Mutations in a three-helix minibinder for an archaeal JAB domain-containing protein

The target is a JAB domain-containing protein from an archaeon, possibly one domain of a longer chain: MNKIKVIFLPINVLETTLGKFKEYGKKCLEVFAIWVGKEKNIDFIIKDVWIPTQYNTILSYYVPDIDVHKINVELNKKNYSAVAQLHTHPENAFHSCIDDNYSILTLSGSFSIVVPDFGKISIRDGLNKMVVYRLINKKWVLQSKIKVNKLFKIIE
The starting binder is a 76-residue minibinder: NKLAEKYKKVYKDKDVKKKKKKLQKEVDELNEIYKKLRKSKDKKEIKKLNKEIEKAEKKINKATKKLDKRALKLLQ

A model of the two together, with the target as the first chain:
């Protein structure tokens, strides 16, 4: 993932992602998802959003190890990679969101995205209200809004 | 505002932390049962482990409800 310079995000995938997050947000539940797709040279093309079986609370989400394994099996079956993990948060608390349950994506150059307000944000904002981290040298490094806008391209 | 400050207090609450630890423990127990299931070839043991999975899932669901009940009370 380190070599990826542009990630193409189909708007319908973003719509599906936010729609699913809003369904959980109506119940005041945090939720975890991943964006999956294919690498193509220095580009990544997101194909889908997956929400694995999980236990959700107002303050957390838990994905059992068997359900993480099922993700890895399906990735291999479709010849997909997971470029980003996402989860919602009731508010924009920093560090504590990243410390909880991010172990699913451990590949260098992968992304961790925190979506505020239980996902109750507008599609028109794109990723502007999201907090985006990239796994660099085994650490989650906060990405500036400028870097995020250069990295993620929302497409039709 | 204000909702964010309430959530900060909820995250710091000792009973919330205790209930989060309980929930994590129940998930860890489910993970251990699945590890045993993957290694087992004995039909009788597999049937027993599947029943243990059902019980563990019920414990997880009960722990989520207890955590949320406490969190909602503090958010009022």
């Amino acid at each position: 993932m380190n070599k990826i310079k542009v990630i193409f995000l189909p708007i319908n995938v973003l719509e599906t992602t936010l729609g699913k997050f809003k369904e959980y947000g109506k119940k005041c539940l945090e939720v975890f998802a991943i964006w999956v797709g294919k690498e193509k040279n220095i580009d990544f093309i997101i194909k889908d959003v997956w929400i694995p079986t999980q236990y959700n609370t107002i303050l957390s989400y838990y994905v059992p190890d068997i359900d993480v394994h099922k993700i890895n099996v399906e990735l291999n079956k479709k010849n997909y990679s997971a470029v980003a993990q996402l989860h919602t948060h009731p508010e924009n608390a920093f560090h504590s969101c990243i410390d909880d349950n991010y172990s699913i994506l451990t590949l260098s150059g992968s992304f961790s995205i925190v979506v505020p307000d239980f996902g109750k944000i507008s599609i028109r904002d794109g990723l502007n209200k999201m907090v985006v981290y990239r796994l660099i040298n085994k650490k989650w490094v906060l990405q500036s809004k400028i870097k995020v806008n250069k990295l993620f391209k929302i497409i039709e | 505002n204000k909702l964010a400050e309430k959530y900060k207090k909820v995250y710091k609450d000792k009973d919330v932390k205790k209930k989060k630890k309980k929930l994590q423990k129940e998930v860890d127990e489910l993970n251990e049962i699945y590890k045993k299931l993957r290694k087992s070839k004995d039909k009788k043991e597999i049937k027993k482990l599947n029943k243990e999975i059902e019980k563990a899932e019920k414990k997880i669901n009960k722990a989520t409800k207890k955590l949320d009940k406490r969190a909602l009370k503090l958010l009022q």
Everything reported here, structures and outcomes alike, is computed by a model; none of it has been measured at the bench.

Q: The first step makes one mutation, p.Leu75Met, near the end of the binder's helix 3. In the parent, meaning the best design so far, Leu75 has no steady contact with the target. What does the swap do?

A: Predicted binding is greatly reduced, and the parent stays. The model no longer settles on a reliable placement, so the new contacts cannot be read. Both side chains are hydrophobic and similar in size, and the contacts do not explain so large a drop.

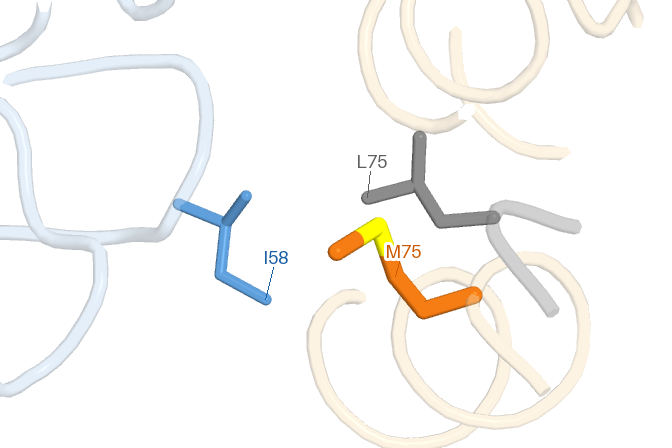
The p.Leu75Met mutation with the target's Ile58; the old side chain is gray, the new one orange and the target blue. Each close-up shows one of several predicted models, with close polar atoms joined by dashes; a bond that most other predictions lack is treated as absent in the text.

Q: Next come two mutations together, p.Arg38Gln in helix 2 and p.Thr64Gln in helix 3. Arg38 has no steady contact, while Thr64 rests against the target's Thr57. How does the pair fare?

A: It is a much poorer predicted binder, again without a dependable placement, and the parent is kept. One mutation removes a positive charge and the other lengthens a side chain at the interface. Since they arrive together, this step cannot say which one matters.

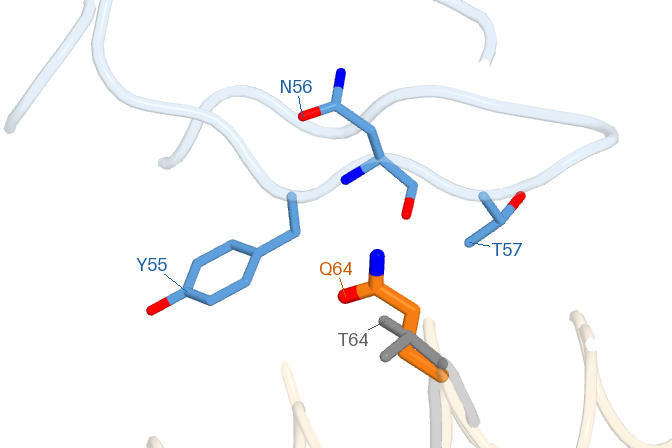
The p.Thr64Gln mutation, laid onto the earlier design's pose, with the target's Tyr55, Asn56 and Thr57.

Q: Ala71, in helix 3, sits against the target's Leu59. What happens with p.Ala71His?

A: Predicted binding falls sharply, and the parent is unchanged. No trustworthy pose remains to show where the histidine goes. A likely reason is size: alanine is tiny, and a bulky ring may not fit where it lies close to the target.

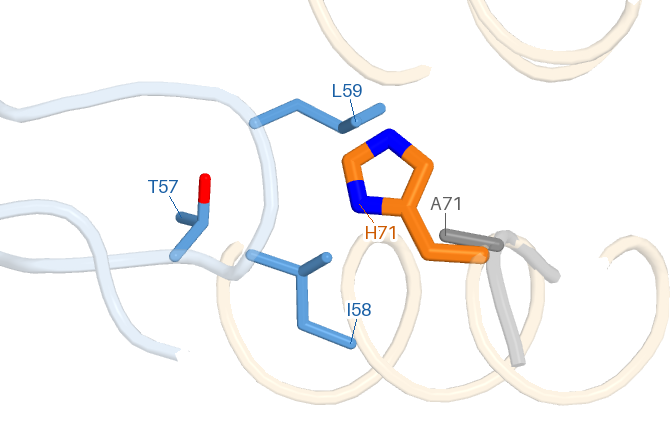
The p.Ala71His mutation, laid onto the earlier design's pose, with the target's Thr57, Ile58 and Leu59.

Q: Near the start of helix 1, Ala4 touches the target's Glu91. Does the polar mutation p.Ala4Asn help?

A: No, this is a poorer predicted binder, and the parent remains. Yet the asparagine keeps the touch on Glu91 and adds a hydrogen bond to the target's Asn92. The contacts therefore do not explain the loss; a hydrogen bond gained in a model is no guarantee of a better prediction.

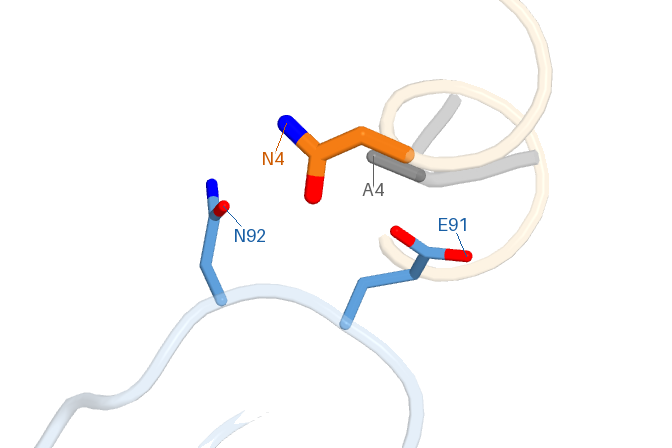
The p.Ala4Asn mutation with the target's Glu91 and Asn92.

Q: Tyr7, also in helix 1, lies against the target's Leu59, Pro90 and Glu91. Can a purely greasy side chain do its work, as in p.Tyr7Ile?

A: Predicted binding is reduced by a large margin, so the tyrosine stays in the parent. The complex loses its well-defined placement. Isoleucine is shorter and has no polar group, which may leave it poorly suited to a site that mixes hydrophobic residues with the acidic Glu91.

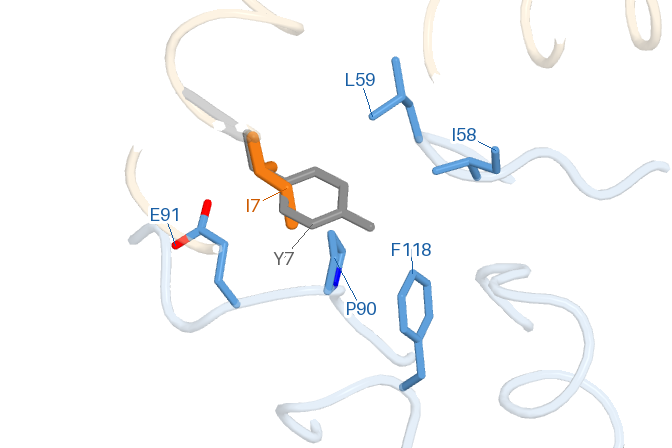
The p.Tyr7Ile mutation, laid onto the earlier design's pose, with the target's Ile58, Leu59, Pro90, Glu91 and Phe118.

Q: In helix 2, Tyr34 covers the target's Ile66. What follows from p.Tyr34Ile?

A: A much poorer predicted binder follows, with no firm pose, and the parent is retained. Isoleucine is hydrophobic too, so greasiness alone does not seem to be enough. The loss of a broad, flat aromatic ring is the plausible cause.

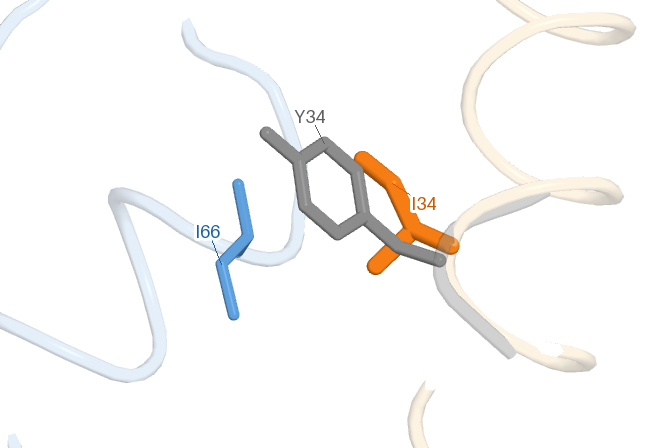
The p.Tyr34Ile mutation, laid onto the earlier design's pose, with the target's Ile66.

Q: Two mutations now come together: p.Tyr11Arg in helix 1 and p.Tyr34Phe in helix 2. Tyr11 hydrogen-bonds to the target's Glu30 and sits against Leu59; Tyr34 still covers Ile66. What is the result?

A: Predicted binding is greatly improved, and both mutations pass into the new parent. Arg11 forms a salt bridge with Glu30 and a hydrogen bond to the backbone of Leu59, which it still touches. Phe34 keeps the ring and now reaches Asp65, Ile66 and His69. Elsewhere, the binder's Asn61 gains contact with the target's Tyr55. Opposite charges at one site and a retained ring at the other both make sense, but the step does not divide the credit.

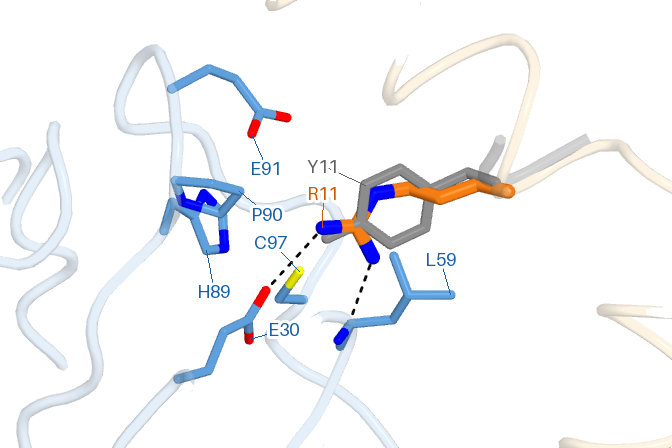
The p.Tyr11Arg mutation with the target's Glu30, Leu59, His89, Pro90, Glu91 and Cys97.

Q: Another pair: p.Val27Leu in helix 2, where valine meets the target's Tyr62, and p.Asp68Ser in helix 3, where aspartate touches Thr57 and Ile58 and hydrogen-bonds to the backbone of Ile58. Is the pair better than the parent?

A: Predicted binding is essentially unchanged, and neither mutation is carried forward. Leu27 still meets Tyr62. Ser68 keeps the backbone hydrogen bond but loses the packing, as expected of a smaller side chain. Around them, Glu57 gains a hydrogen bond to Tyr55 and Leu67 reaches Leu59, while Val10 lets go of Leu59. These gains and losses may roughly cancel.

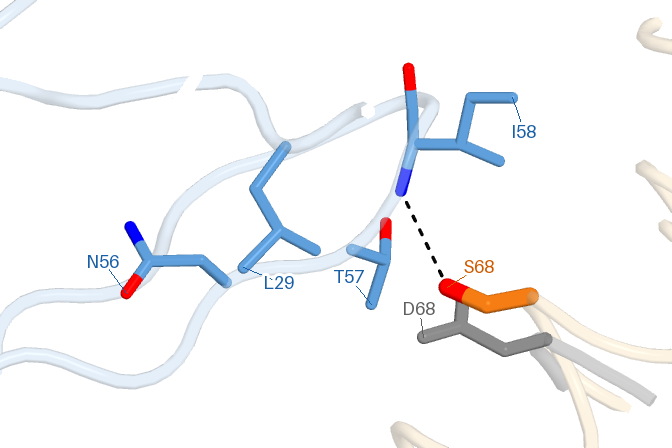
The p.Asp68Ser mutation with the target's Leu29, Asn56, Thr57 and Ile58.

Q: Position 7 returns with p.Tyr7Arg. In the current parent, Tyr7 touches the target's Leu59 and Pro90. What does a long, charged side chain do here?

A: This is a better predicted binder and becomes the parent. Arg7 stays against Pro90 and hydrogen-bonds to the backbone of Ile58, though contact with Leu59 goes. Ile53 also gains Ile66, while Ala4 loses Glu91. Unlike isoleucine, arginine combines length with polarity, which probably suits this mixed site.

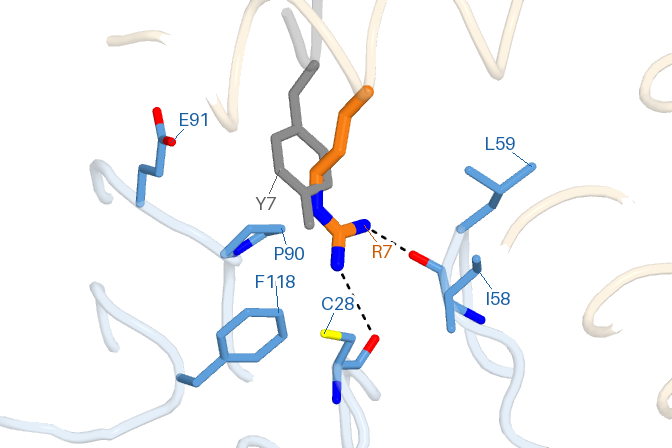
The p.Tyr7Arg mutation with the target's Cys28, Ile58, Leu59, Pro90, Glu91 and Phe118.

Q: Glu57, in helix 3, only grazes the target's Tyr55. What if the acid is kept but shortened, as p.Glu57Asp?

A: Predicted binding stays about the same, and the parent keeps its glutamate. Asp57 does hydrogen-bond to Tyr55 and lie against it, and Ala71 touches Leu59. In exchange, Ile53 loses Ile66 and Asn61 loses Tyr55. The local gain may simply be offset by those losses.

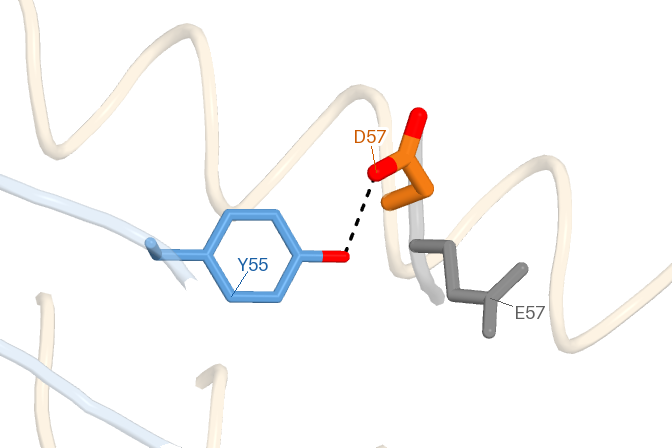
The p.Glu57Asp mutation with the target's Tyr55.

Q: Leu30, in helix 2, nestles against the target's Pro64 and Ile66. How does p.Leu30Met compare?

A: It is a poorer predicted binder, so leucine remains in the parent. Met30 holds on to Pro64 but loses Ile66. Methionine is hydrophobic but more flexible, so it may fill this spot less steadily than branched leucine.

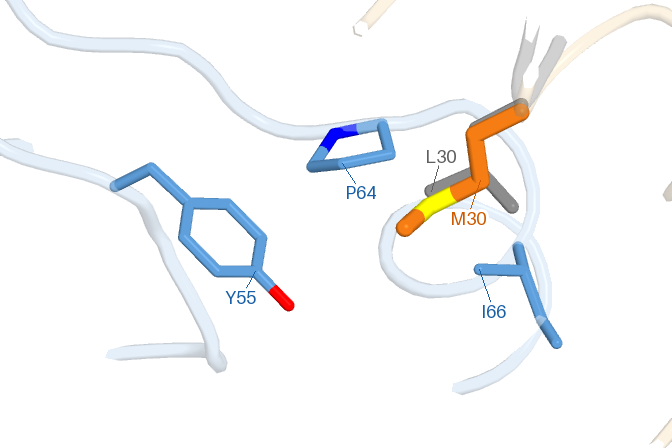
The p.Leu30Met mutation with the target's Tyr55, Pro64 and Ile66.

Q: Now p.Thr64Gln is tried alone in helix 3. In the parent, Thr64 touches the target's Thr57. Does the longer amide do better without the change at position 38?

A: No: predicted binding is greatly reduced, and threonine stays. Here the new contacts are visible: Gln64 lies against Tyr55 and hydrogen-bonds to the backbone of Asn56, but leaves Thr57. The added length probably disturbs a snug site. This also shows that glutamine at 64 is harmful by itself in this parent, whatever p.Arg38Gln did earlier.

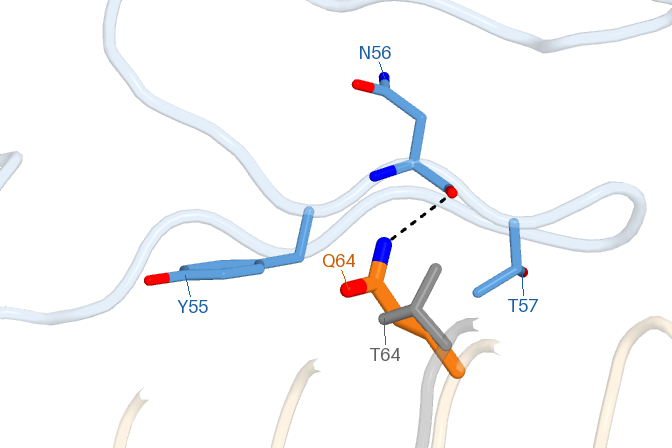
The p.Thr64Gln mutation with the target's Tyr55, Asn56 and Thr57.

Q: Two helix 2 mutations come next, p.Val27Thr and p.Phe34Met. Val27 meets the target's Tyr62; Phe34 covers Asp65, Ile66 and His69. What becomes of the design?

A: It turns into a much poorer predicted binder, its placement is lost, and the parent stands. One mutation puts a polar group on a hydrophobic contact; the other removes an aromatic ring, as p.Tyr34Ile did. The ring's loss is a reasonable suspect, but the pair leaves the blame shared.

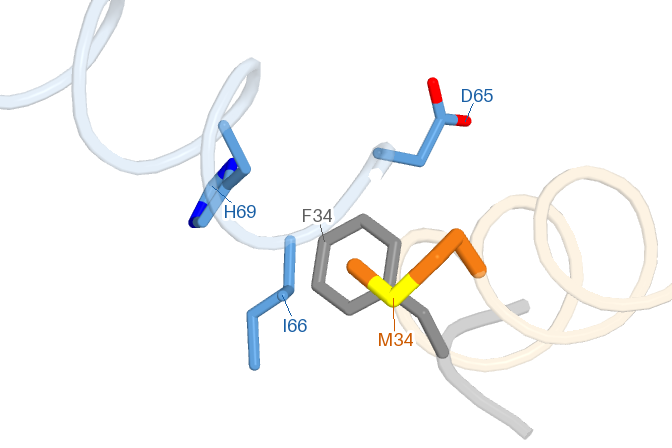
The p.Phe34Met mutation with the target's Asp65, Ile66 and His69.

Q: Ile53, in helix 3, rests on the target's Ile66. Does p.Ile53Met change the outlook?

A: Hardly: predicted binding is about level with the parent, which is kept. Met53 still rests on Ile66, as one hydrophobic side chain replacing another might. Nearby, Ala4 regains Glu91, Arg7 trades its hydrogen bond to Ile58 for a salt bridge with Glu91, and Gln24 touches Tyr62.

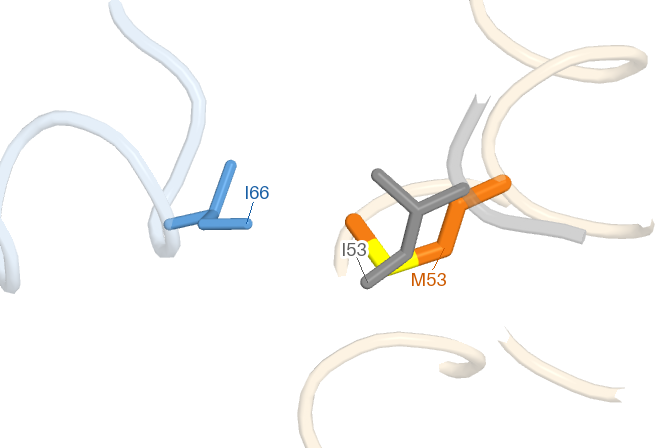
The p.Ile53Met mutation with the target's Ile66.

Q: In helix 3, p.Asp68Glu and p.Ala71Lys are made together. Asp68 touches the target's Thr57 and Ile58 and hydrogen-bonds to the backbone of Ile58; Ala71 sits against Ile58. Can both side chains grow?

A: Predicted binding drops severely, no clear pose survives, and neither mutation is kept. Both replacements are longer, so crowding is a fair guess. Position 71 has now failed with two bulky residues, although here the glutamate may share the blame.

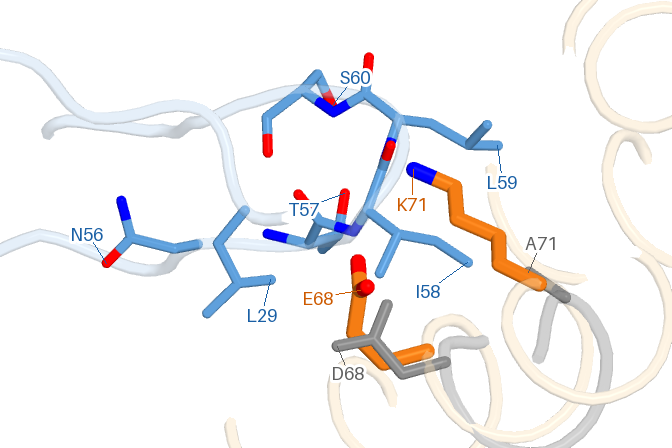
The p.Asp68Glu and p.Ala71Lys mutations, laid onto the earlier design's pose, with the target's Leu29, Asn56, Thr57, Ile58, Leu59 and Ser60.

Q: Back at position 57, where Glu57 only brushes the target's Tyr55, p.Glu57Gly removes the side chain altogether. Is it missed?

A: It seems so: this is a poorer predicted binder, and the parent keeps glutamate. The slight touch on Tyr55 is the same as before, so contacts do not account for the result. Glycine tends to loosen helices, which may be the cost.

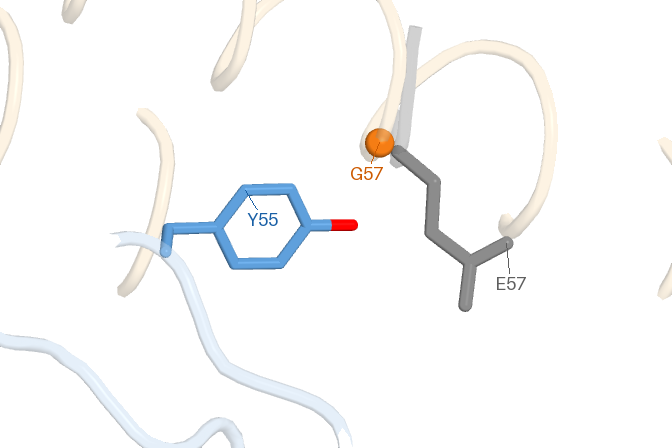
The p.Glu57Gly mutation with the target's Tyr55.

Q: Arg11, in helix 1, has a salt bridge with the target's Glu30, a hydrogen bond to the backbone of Leu59 and packing against Leu59. Does p.Arg11Lys, which keeps the positive charge, match it?

A: Yes, predicted binding is roughly equal, and the parent continues with arginine. Lys11 keeps only the packing against Leu59. The two lost polar contacts therefore appear to add little to the prediction, perhaps because positive charge near Glu30 is retained.

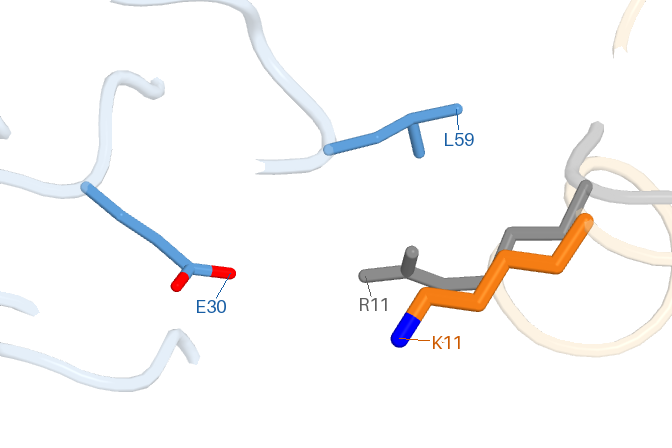
The p.Arg11Lys mutation with the target's Glu30 and Leu59.

Q: Finally for position 68, p.Asp68Asn exchanges the acid for a neutral amide of nearly the same size. Asp68 touches the target's Thr57 and Ile58 and hydrogen-bonds to the backbone of Ile58. What does the amide bring?

A: Predicted binding is improved, and the mutation joins the parent. Asn68 hydrogen-bonds to the backbone of both Asn56 and Ile58 and still lies against Thr57. Leu75 gains Ile58, while Arg7 loses its hydrogen bond there and Thr64 loses Thr57. A compact, neutral amide probably suits this stretch of exposed backbone better than a charged acid.

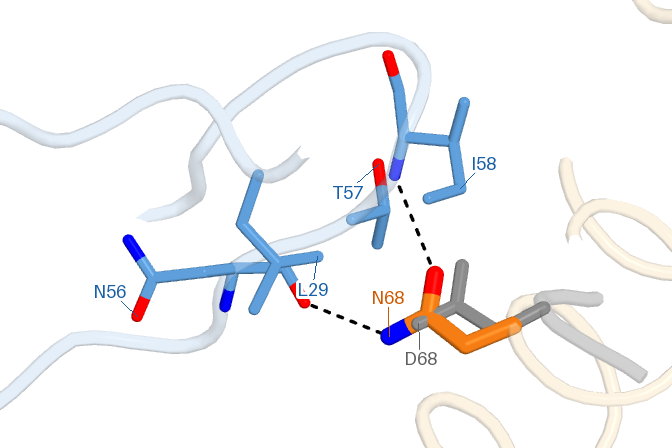
The p.Asp68Asn mutation with the target's Leu29, Asn56, Thr57 and Ile58.

The steps end here, and the overall best is this last parent, with p.Tyr7Arg, p.Tyr11Arg, p.Tyr34Phe and p.Asp68Asn. It is a far better predicted binder than the starting design: NKLAEKRKKVRKDKDVKKKKKKLQKEVDELNEIFKKLRKSKDKKEIKKLNKEIEKAEKKINKATKKLNKRALKLLQ

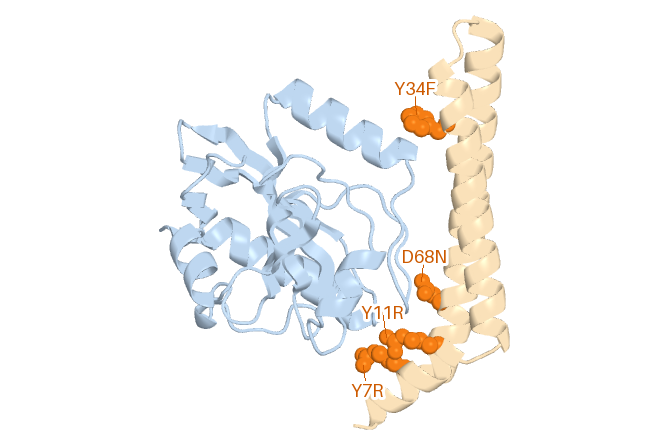
The whole final complex, with the target pale blue, the binder pale orange and the side chains that differ from the start shown as orange spheres.

What, then, does this target want from a binder, as far as the predictions go? Along helix 2, they favor a hydrophobic strip. Leu23 and Val27 meet Tyr62, Leu30 fits Pro64 and Ile66 better than methionine does, and position 34 favors an aromatic ring over Asp65, Ile66 and His69. Beside them, Asn31 hydrogen-bonds to the backbone of Asp65.

Helix 3 faces the loop from Tyr55 to Ile58, where the predictions favor small or compact side chains. Threonine at 64 is preferred to glutamine, alanine at 71 to histidine and probably to lysine, and asparagine at 68 to aspartate. Leu67, Leu72 and Leu75 complete the hydrophobic cover, and even methionine at 75 scores poorly in the prediction, for reasons the contacts do not show. Position 53 accepts either isoleucine or methionine.

On helix 1, a long, polar arginine is favored at 7, beside Pro90, and a positive charge is tolerated at 11, with arginine and lysine about equal; how much position 11 helps remains open, because its change came with p.Tyr34Phe. One weak point remains: the binder's Glu57 lies near the target's Asp67, and like charges repel. Aspartate does no better there and glycine does worse, so a neutral, helix-friendly residue is an untested idea.

The things to avoid are bulk at 64 and 71, loss of the ring at 34, and trust in a single new hydrogen bond, since p.Ala4Asn and p.Thr64Gln each gain one and are still poorer predicted binders.